User: This site on a bacterial DUF2239 family protein mixes nonpolar side chains with acidic groups and exposed strand backbone. How can a minibinder cover the greasy parts while satisfying the polar ones?

The target sequence: MKTRILTAFVGDNFLANGPDAVIRDAIRALEAGGVTTPVLAFDDSNGRQSDVDMRASLSTDGAPDSPAEAPRRGRPKLGVIPKEITLLPRHWDWLGQQKGGASVALRKLVEAAMRDDSGPAERARARDAAYHFLSAKAGDYPRFEDAIRALYAGDQAGFESAITGWPDAVQSYALRLSSGAWEGAA

The starting binder, which has two helices: SKKRRRKMRKRQIENNKKLYFKALKELKKKYKKSKDEKEKEKILRKMKNLLKLMLMSIDDILKQ

The predicted pose of the binder on its target:
């Protein structure tokens, strides 16, 4: 099951963190109390501004989840899904020479890369998430360009220095999103 | 630093409380004006939900 988690702001102030239902409840509660300032919501996984689903009858099936597979002839392969991919001929040749064949070899390479994604891949994900949030929320803030340069240069101290003058809630979320972007991140 | 982060959380909580209390005060006004007991009960439920959401929000800030 894949439920997105959002962080929502009213102006520069933190409102709520949670799935769409939590954010929707917070928005409706503020509206019932006469607060009409627009709410901006961001997806914690990618930093992108998101539209909160405000429908009263929302019974979403949520984010795409694990596929439901019909039984197949022979032994079922739980958790595997066929997809068409295109690789260079030399890549197919190499994969075909591996023990277990191309499919097994490719799955092993992907699993190995996923185990290593706490390194470069996770740094890239966190860096991009912070970039998307800052671009949408902080683009006109002082030293925005300095913050982006530091972020992509891997300069944690420079990033933190550049954002020090920003509103506290914006600063805190920027720090949270970028926490995985630094080598040797704590 | 830890002191800087603690100060940031404190200010966030203060602003967060102001946001939710602003909405709460308006709901309290609506409650006092209402003559319909069903409407009053609905407003009380809205006030209760607003306070629950505020407490959840403060918890989130404290975890930062």
């Amino acid at each position: 099951m894949k439920t997105r988690i959002l962080t929502a702001f009213v102006g520069d102030n933190f409102l709520a963190n949670g799935p769409d239902a939590v954010i929707r409840d917070a928005i409706r509660a503020l509206e019932a109390g006469g607060v009409t300032t627009p709410v901006l919501a961001f997806d914690d996984s990618n930093g992108r501004q998101s539209d909160v689903d405000m429908r009263a009858s929302l019974s979403t099936d949520g984010a795409p989840d694990s596929p439901a597979e019909a039984p197949r002839r022979g032994r079922p392969k739980l958790g595997v899904i066929p997809k068409e991919i295109t690789l260079l001929p030399r890549h197919w040749d190499w994969l075909g020479q591996q023990k277990g064949g191309a499919s097994v070899a490719l799955r092993k390479l992907v699993e190995a890369a996923m185990r290593d994604d706490s390194g470069p891949a996770e740094r890239a994900r966190a860096r991009d998430a912070a970039y998307h949030f800052l671009s949408a929320k902080a683009g006109d803030y002082p030293r925005f360009e300095d913050a982006i340069r530091a972020l992509y240069a891997g300069d944690q101290a420079g990033f933190e220095s550049a954002i020090t003058g920003w509103p506290d809630a914006v600063q805190s979320y920027a720090l949270r999103l970028s926490s995985g972007a630094w080598e040797g991140a704590a | 630093s830890k002191k800087r982060r603690r100060k940031m959380r404190k200010r966030q909580i203060e602003n967060n409380k102001k946001l939710y209390f602003k909405a709460l005060k308006e709901l309290k006004k609506k409650y006092k004006k209402s003559k319909d007991e069903k409407e009053k009960e609905k407003i009380l439920r809205k006030m209760k939900n607003l306070l629950k959401l505020m407490l959840m929000s403060i918890d989130d800030i404290l975890k930062q």

Advisor: We can compare each variant with the parent sequence, meaning the best design so far. All structures and binding outcomes here are computational estimates, and none has been measured.

User: Does Gln12Glu render the binder less effective at binding the target?

Advisor: Yes, it is predicted to be far less effective. In the first helix, Gln12 rests against target Asp168 and Ala169 and hydrogen bonds to target Ser172. The variant has no reliable binding pose, plausibly because glutamate puts a negative charge beside that aspartate.

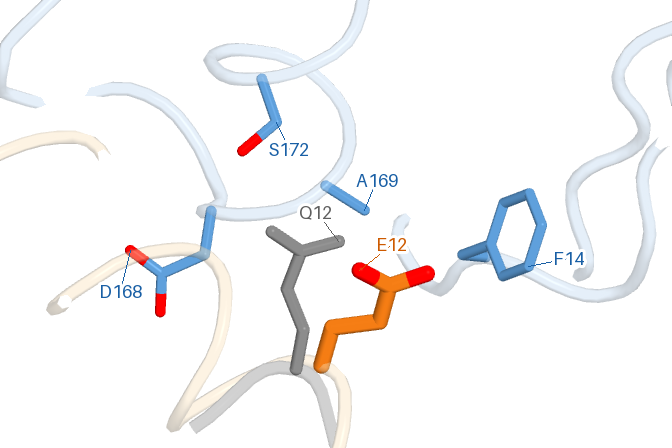
Gln12Glu laid onto the parent's pose near target Asp168, Ala169 and Ser172, with the old side chain gray, the new one orange and target residues blue. Each close-up shows one of several predicted models, with close polar atoms joined by dashes; the text goes by what most predictions agree on, which may be fewer bonds.

User: Does Leu50Ser make this binder stickier to the target?

Advisor: No, it is expected to be much less sticky. Leu50, in the second helix, lies against target Ala29. Small, polar serine probably cannot replace that nonpolar contact, and no convincing complex emerges.

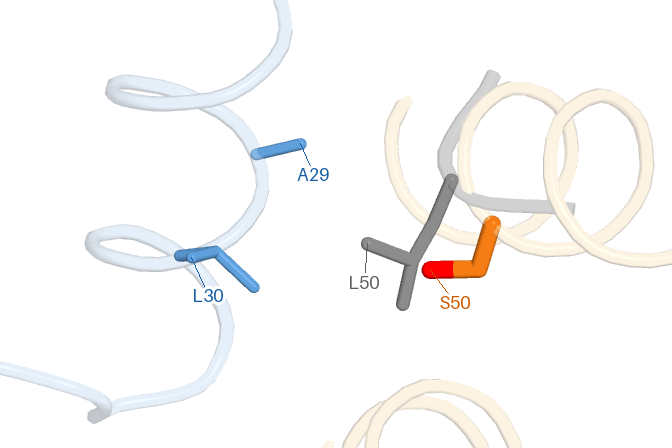
Leu50Ser laid onto the parent's pose, beside target Ala29 and Leu30.

User: For Gln12His with Tyr20His, which way does binding change?

Advisor: Downward: predicted binding deteriorates sharply. Gln12's hydrogen bond is at stake again, along with one from binder Tyr20 to the backbone of target Leu15. The variant cannot be placed reliably, and neither histidine can be singled out.

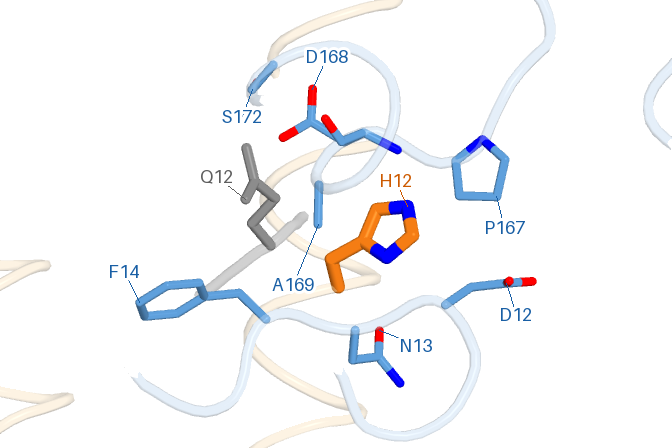
Gln12His near target Phe14, Asp168, Ala169 and Ser172.

User: Does Asp60Gln leave the binder less effective?

Advisor: No, it is predicted to be more effective. Late in the second helix, Asp60 touches target Phe14. Glutamine keeps that contact and reaches target Asn17, hydrogen bonding to its backbone. The longer, neutral amide seems better suited to this strand. This variant becomes the parent sequence.

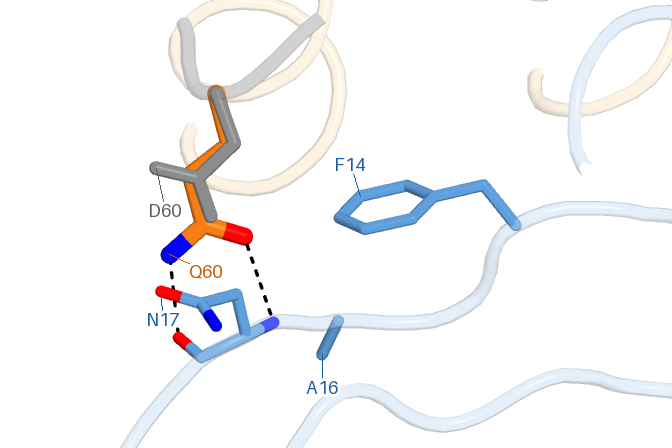
Asp60Gln beside target Phe14, Ala16 and Asn17.

User: Do Gln12Arg and Gln60Asn make it stickier?

Advisor: No, the modelled binder is far less sticky, with no dependable pose. Arginine may be too large for Gln12's place by target Ser172, and asparagine may fall short of target Asn17, but their effects cannot be separated.

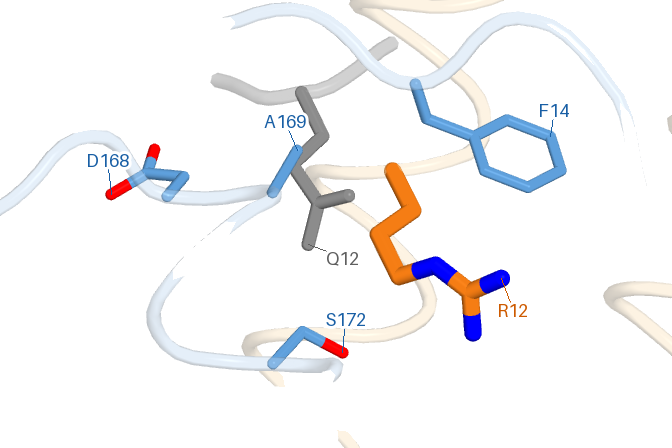
Gln12Arg near target Asp168, Ala169 and Ser172.

User: In which direction do Tyr20Trp and Ser57Phe move binding?

Advisor: Steeply downward, by prediction. In the parent sequence, both residues hydrogen bond to the backbone of target Leu15, and Tyr20 also touches target Leu30. The replacements remove both hydroxyls and add bulk, which may explain why no credible complex forms.

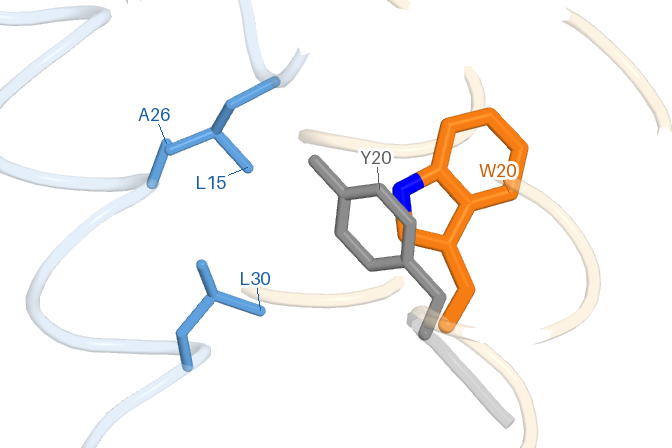
Tyr20Trp near target Leu15, Ala26 and Leu30.

User: Does Arg11Met render the binder less effective?

Advisor: No, it is computed to be about equally effective. Methionine still touches target Asp168 but gives up arginine's salt bridge to it. Elsewhere, binder Gln12 and Tyr20 lose hydrogen bonds, while binder Arg4 gains one to the backbone of target Glu160. The salt bridge appears dispensable, though the parent sequence keeps Arg11.

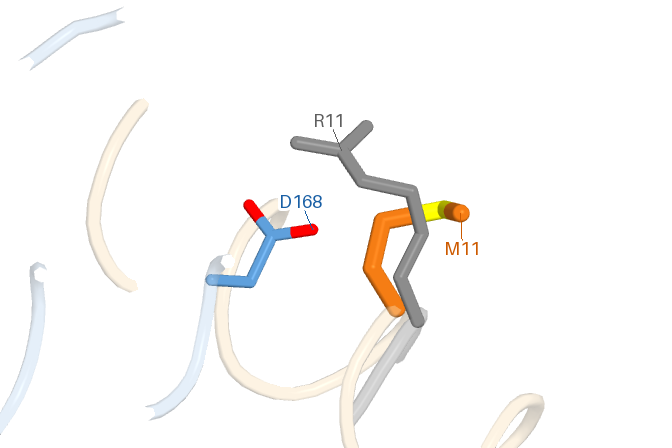
Arg11Met beside target Asp168.

User: Is the binder stickier with Ser57Tyr?

Advisor: No, it is predicted to be much less sticky, and its placement becomes uncertain. Serine's short side chain suits a close hydrogen bond to the backbone of target Leu15. Tyrosine also has a hydroxyl, but its ring probably does not fit, consistent with the variant containing Ser57Phe.

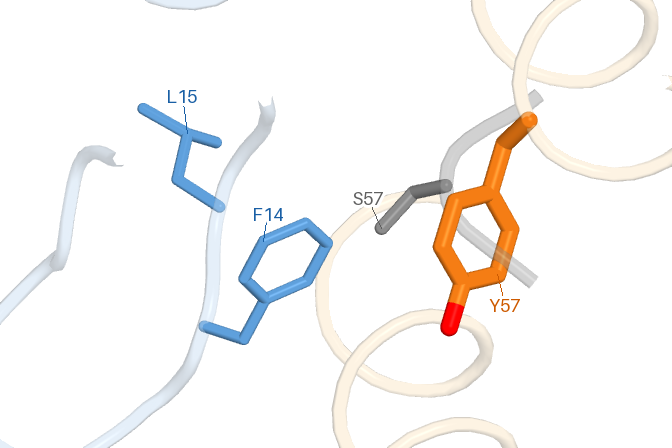
Ser57Tyr beside target Phe14 and Leu15.

User: For Arg11Leu with Leu19Ile, what is the direction of any change?

Advisor: Downward: modelled binding deteriorates greatly, leaving no trustworthy pose. Binder Leu19 normally nestles against target Val10 and Leu30. Since Arg11Met tolerates losing the salt bridge, isoleucine's different branching is a reasonable suspect, but neither replacement is tested alone.

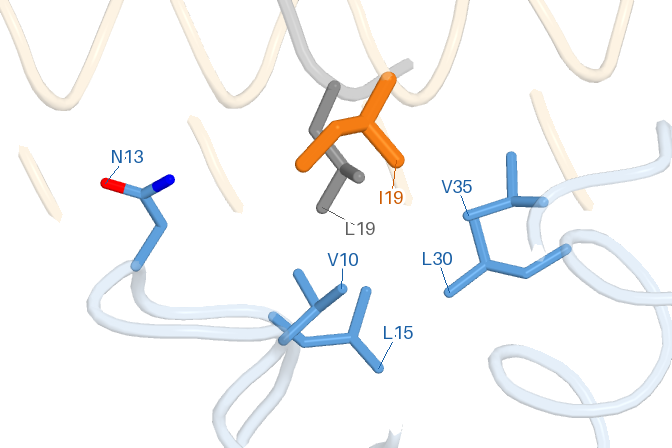
Leu19Ile among target Val10, Leu15, Leu30 and Val35.

User: Does Met56Ala make the binder less effective?

Advisor: No, predicted binding is about the same. Met56 touches target Val22, whereas alanine has no lasting contact, suggesting that this interaction contributes little. The parent sequence retains methionine.

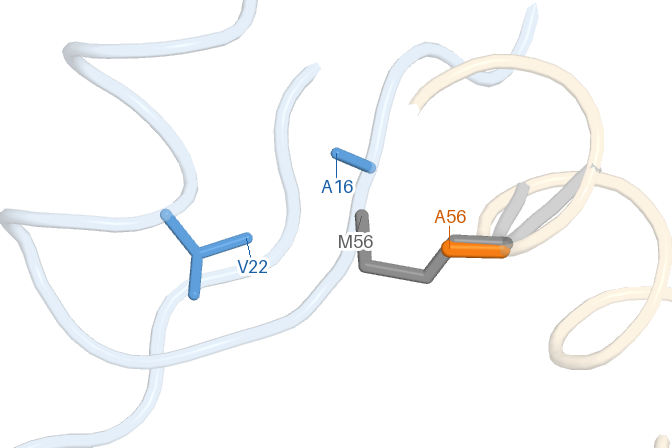
Met56Ala near target Ala16 and Val22.

User: Do Arg4Lys and Gln64Asp make it stickier?

Advisor: No, it is expected to be less sticky. Arg4 contacts target Thr164 and hydrogen bonds to target Gln171, while lysine only grazes them. At the binder's tail, Asp64 gains a salt bridge to target Arg176, but binder Gln60 loses its backbone hydrogen bond. The losses may outweigh the new charge pair.

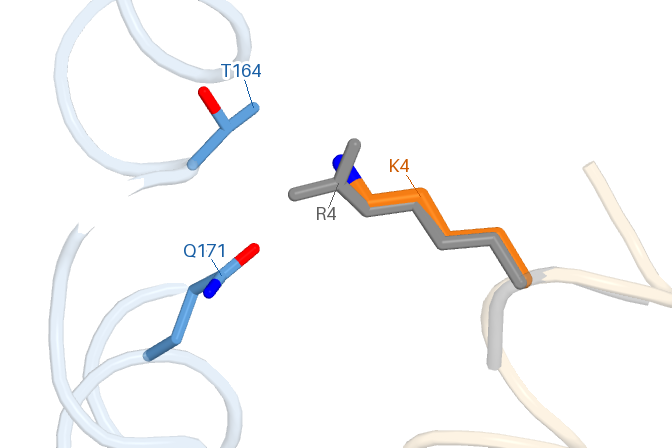
Arg4Lys near target Thr164 and Gln171.

User: Which way does binding go with Lys28Phe and Leu51Phe?

Advisor: Downward, with a large predicted loss. Neither position has a persistent target contact before or after, and binder Leu53 even gains one with target Ala26. The contacts do not explain this result.

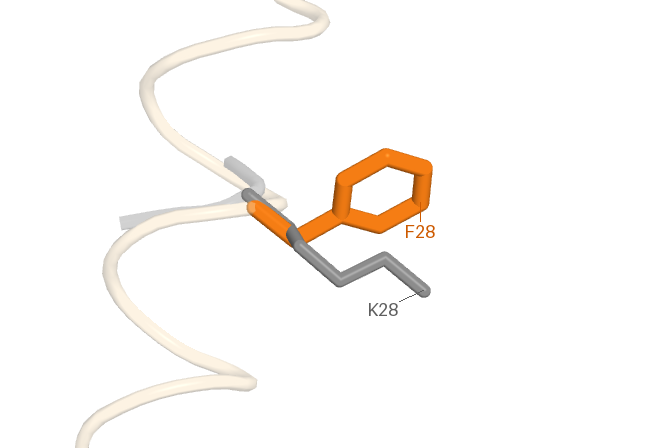
Lys28Phe, with no target residue close enough to draw.

User: Do Lys10Glu and Leu53Val render the binder less effective?

Advisor: No, it is predicted to be more effective. Position 53 trades leucine's contact with target Asp25 for valine's with target Ala26 and Ala29, plausibly a better nonpolar match. Binder Leu19, Lys46 and Leu50 gain contacts with target Val35, Ala32 and Leu30, respectively, although Tyr20 lets go of target Leu15. Position 10 stays off the interface, but an indirect contribution remains possible. Both replacements enter the parent sequence.

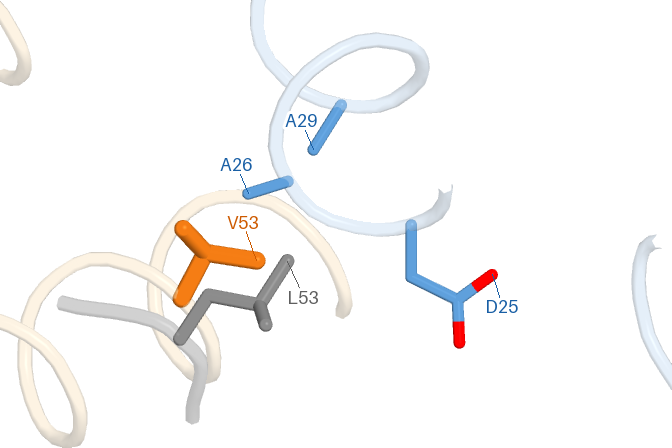
Leu53Val beside target Asp25, Ala26 and Ala29.

User: Is it stickier with Tyr20Met and Val53Tyr?

Advisor: No, it is computed to be far less sticky. Met20 preserves the contact with target Leu30. Tyr53 hydrogen bonds to target Asp25 but leaves target Ala29, and binder Leu50 loses target Leu30. The large ring may disturb the fit between helices, though methionine could share the blame.

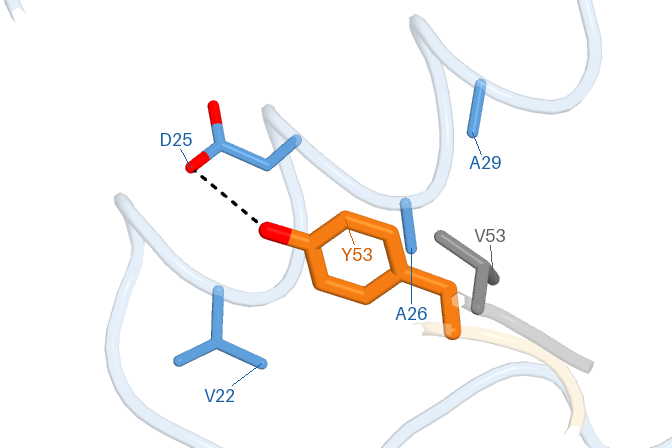
Val53Tyr near target Val22, Asp25, Ala26 and Ala29.

User: For Asn16Gln, does binding move up or down?

Advisor: Neither: predicted binding is essentially unchanged. In the first helix, Asn16 only brushes target Phe14, while the longer glutamine hydrogen bonds to its backbone. That bond may merely repay the cost of displacing water. Asn16 stays.

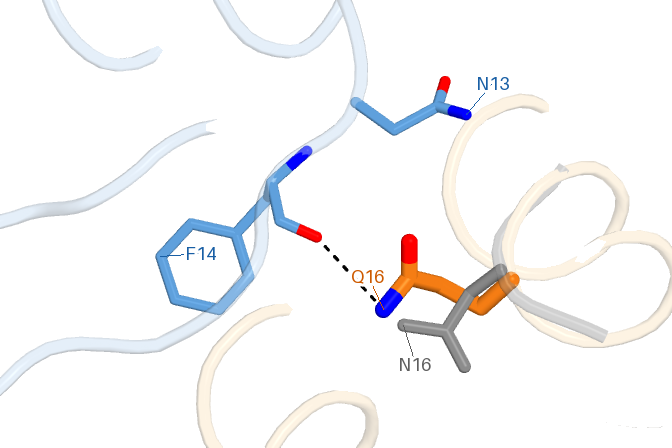
Asn16Gln beside target Asn13 and Phe14.

User: Do Gln12Ile and Leu50Trp leave the binder less effective?

Advisor: Yes, far less effective in the prediction, with no well-defined pose. Isoleucine's side chain cannot hydrogen bond to target Ser172, and tryptophan may crowd target Ala29 and Leu30, where leucine fits. Either could be responsible.

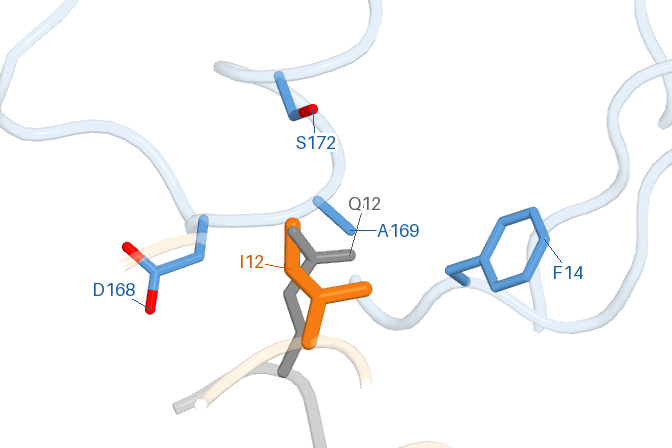
Gln12Ile near target Asp168, Ala169 and Ser172.

User: Does Ala23Asn make this binder stickier?

Advisor: No, it is expected to be much less sticky. Ala23, in the first helix, sits against target Gly33. Asparagine meets target Val35 instead, and among other shifts, binder Leu19 loses target Leu30 and Val35. A larger, polar group probably prevents the close approach that alanine allows.

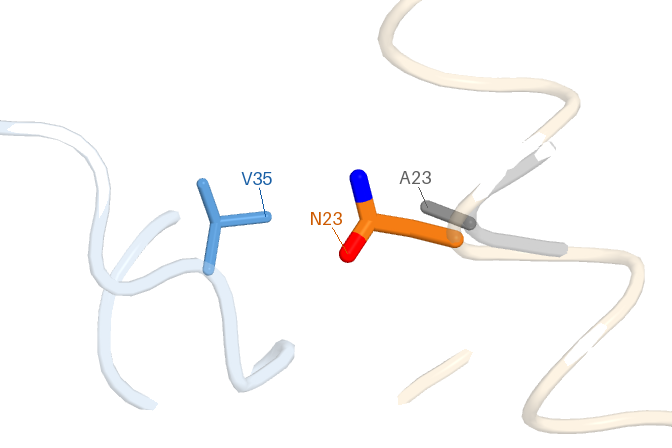
Ala23Asn near target Val35, with the old binder laid onto the new pose.

User: For Gln64Val, which way does binding change?

Advisor: Downward: predicted binding deteriorates. In the current parent sequence, Gln64 hydrogen bonds to target Ser172. Valine hardly reaches that serine and has no polar side-chain group, so the lost bond is a likely cause.

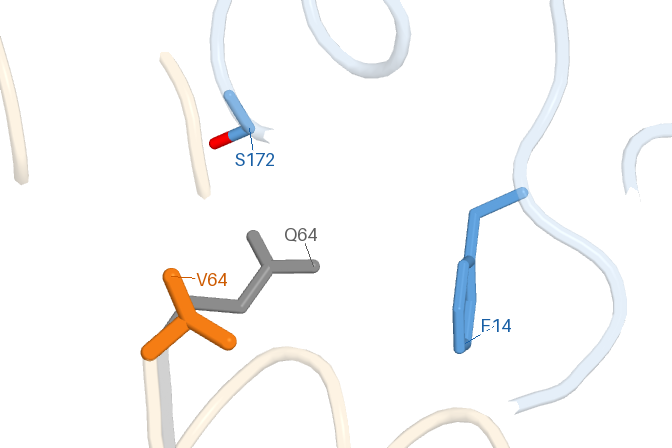
Gln64Val near target Phe14 and Ser172.

User: Which design is best overall?

Advisor: The one carrying Lys10Glu, Leu53Val and Asp60Gln. It is predicted to bind far better than the starting design, with a confidently modelled interface.

Its sequence: SKKRRRKMRERQIENNKKLYFKALKELKKKYKKSKDEKEKEKILRKMKNLLKVMLMSIDQILKQ

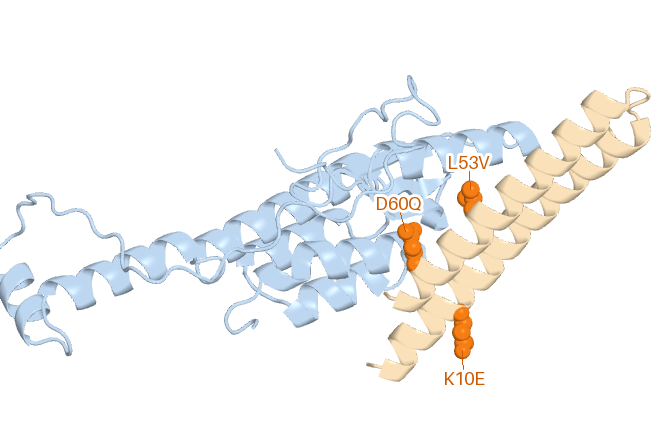
The final complex, with the target pale blue, the binder pale orange and the side chains changed from the start as orange spheres.

User: What does this target want from a binder?

Advisor: The predictions favor closely fitting nonpolar side chains along the target helix from Ala26 to Gly33: leucine at binder positions 19 and 50, alanine at 23 and probably valine at 53. Around them, they favor neutral hydrogen-bonding groups of suitable length, with binder Ser57 and Gln60 meeting the target's strand backbone, and Gln12 and Gln64 meeting target Ser172. Binder positions 11, 16 and 56 appear more forgiving.

They disfavor an acid at 12, a small polar residue at 50, a larger polar one at 23, an aromatic ring at 57 and valine at 64. Large rings at 50 and 53 also look risky, though that evidence comes only from paired replacements.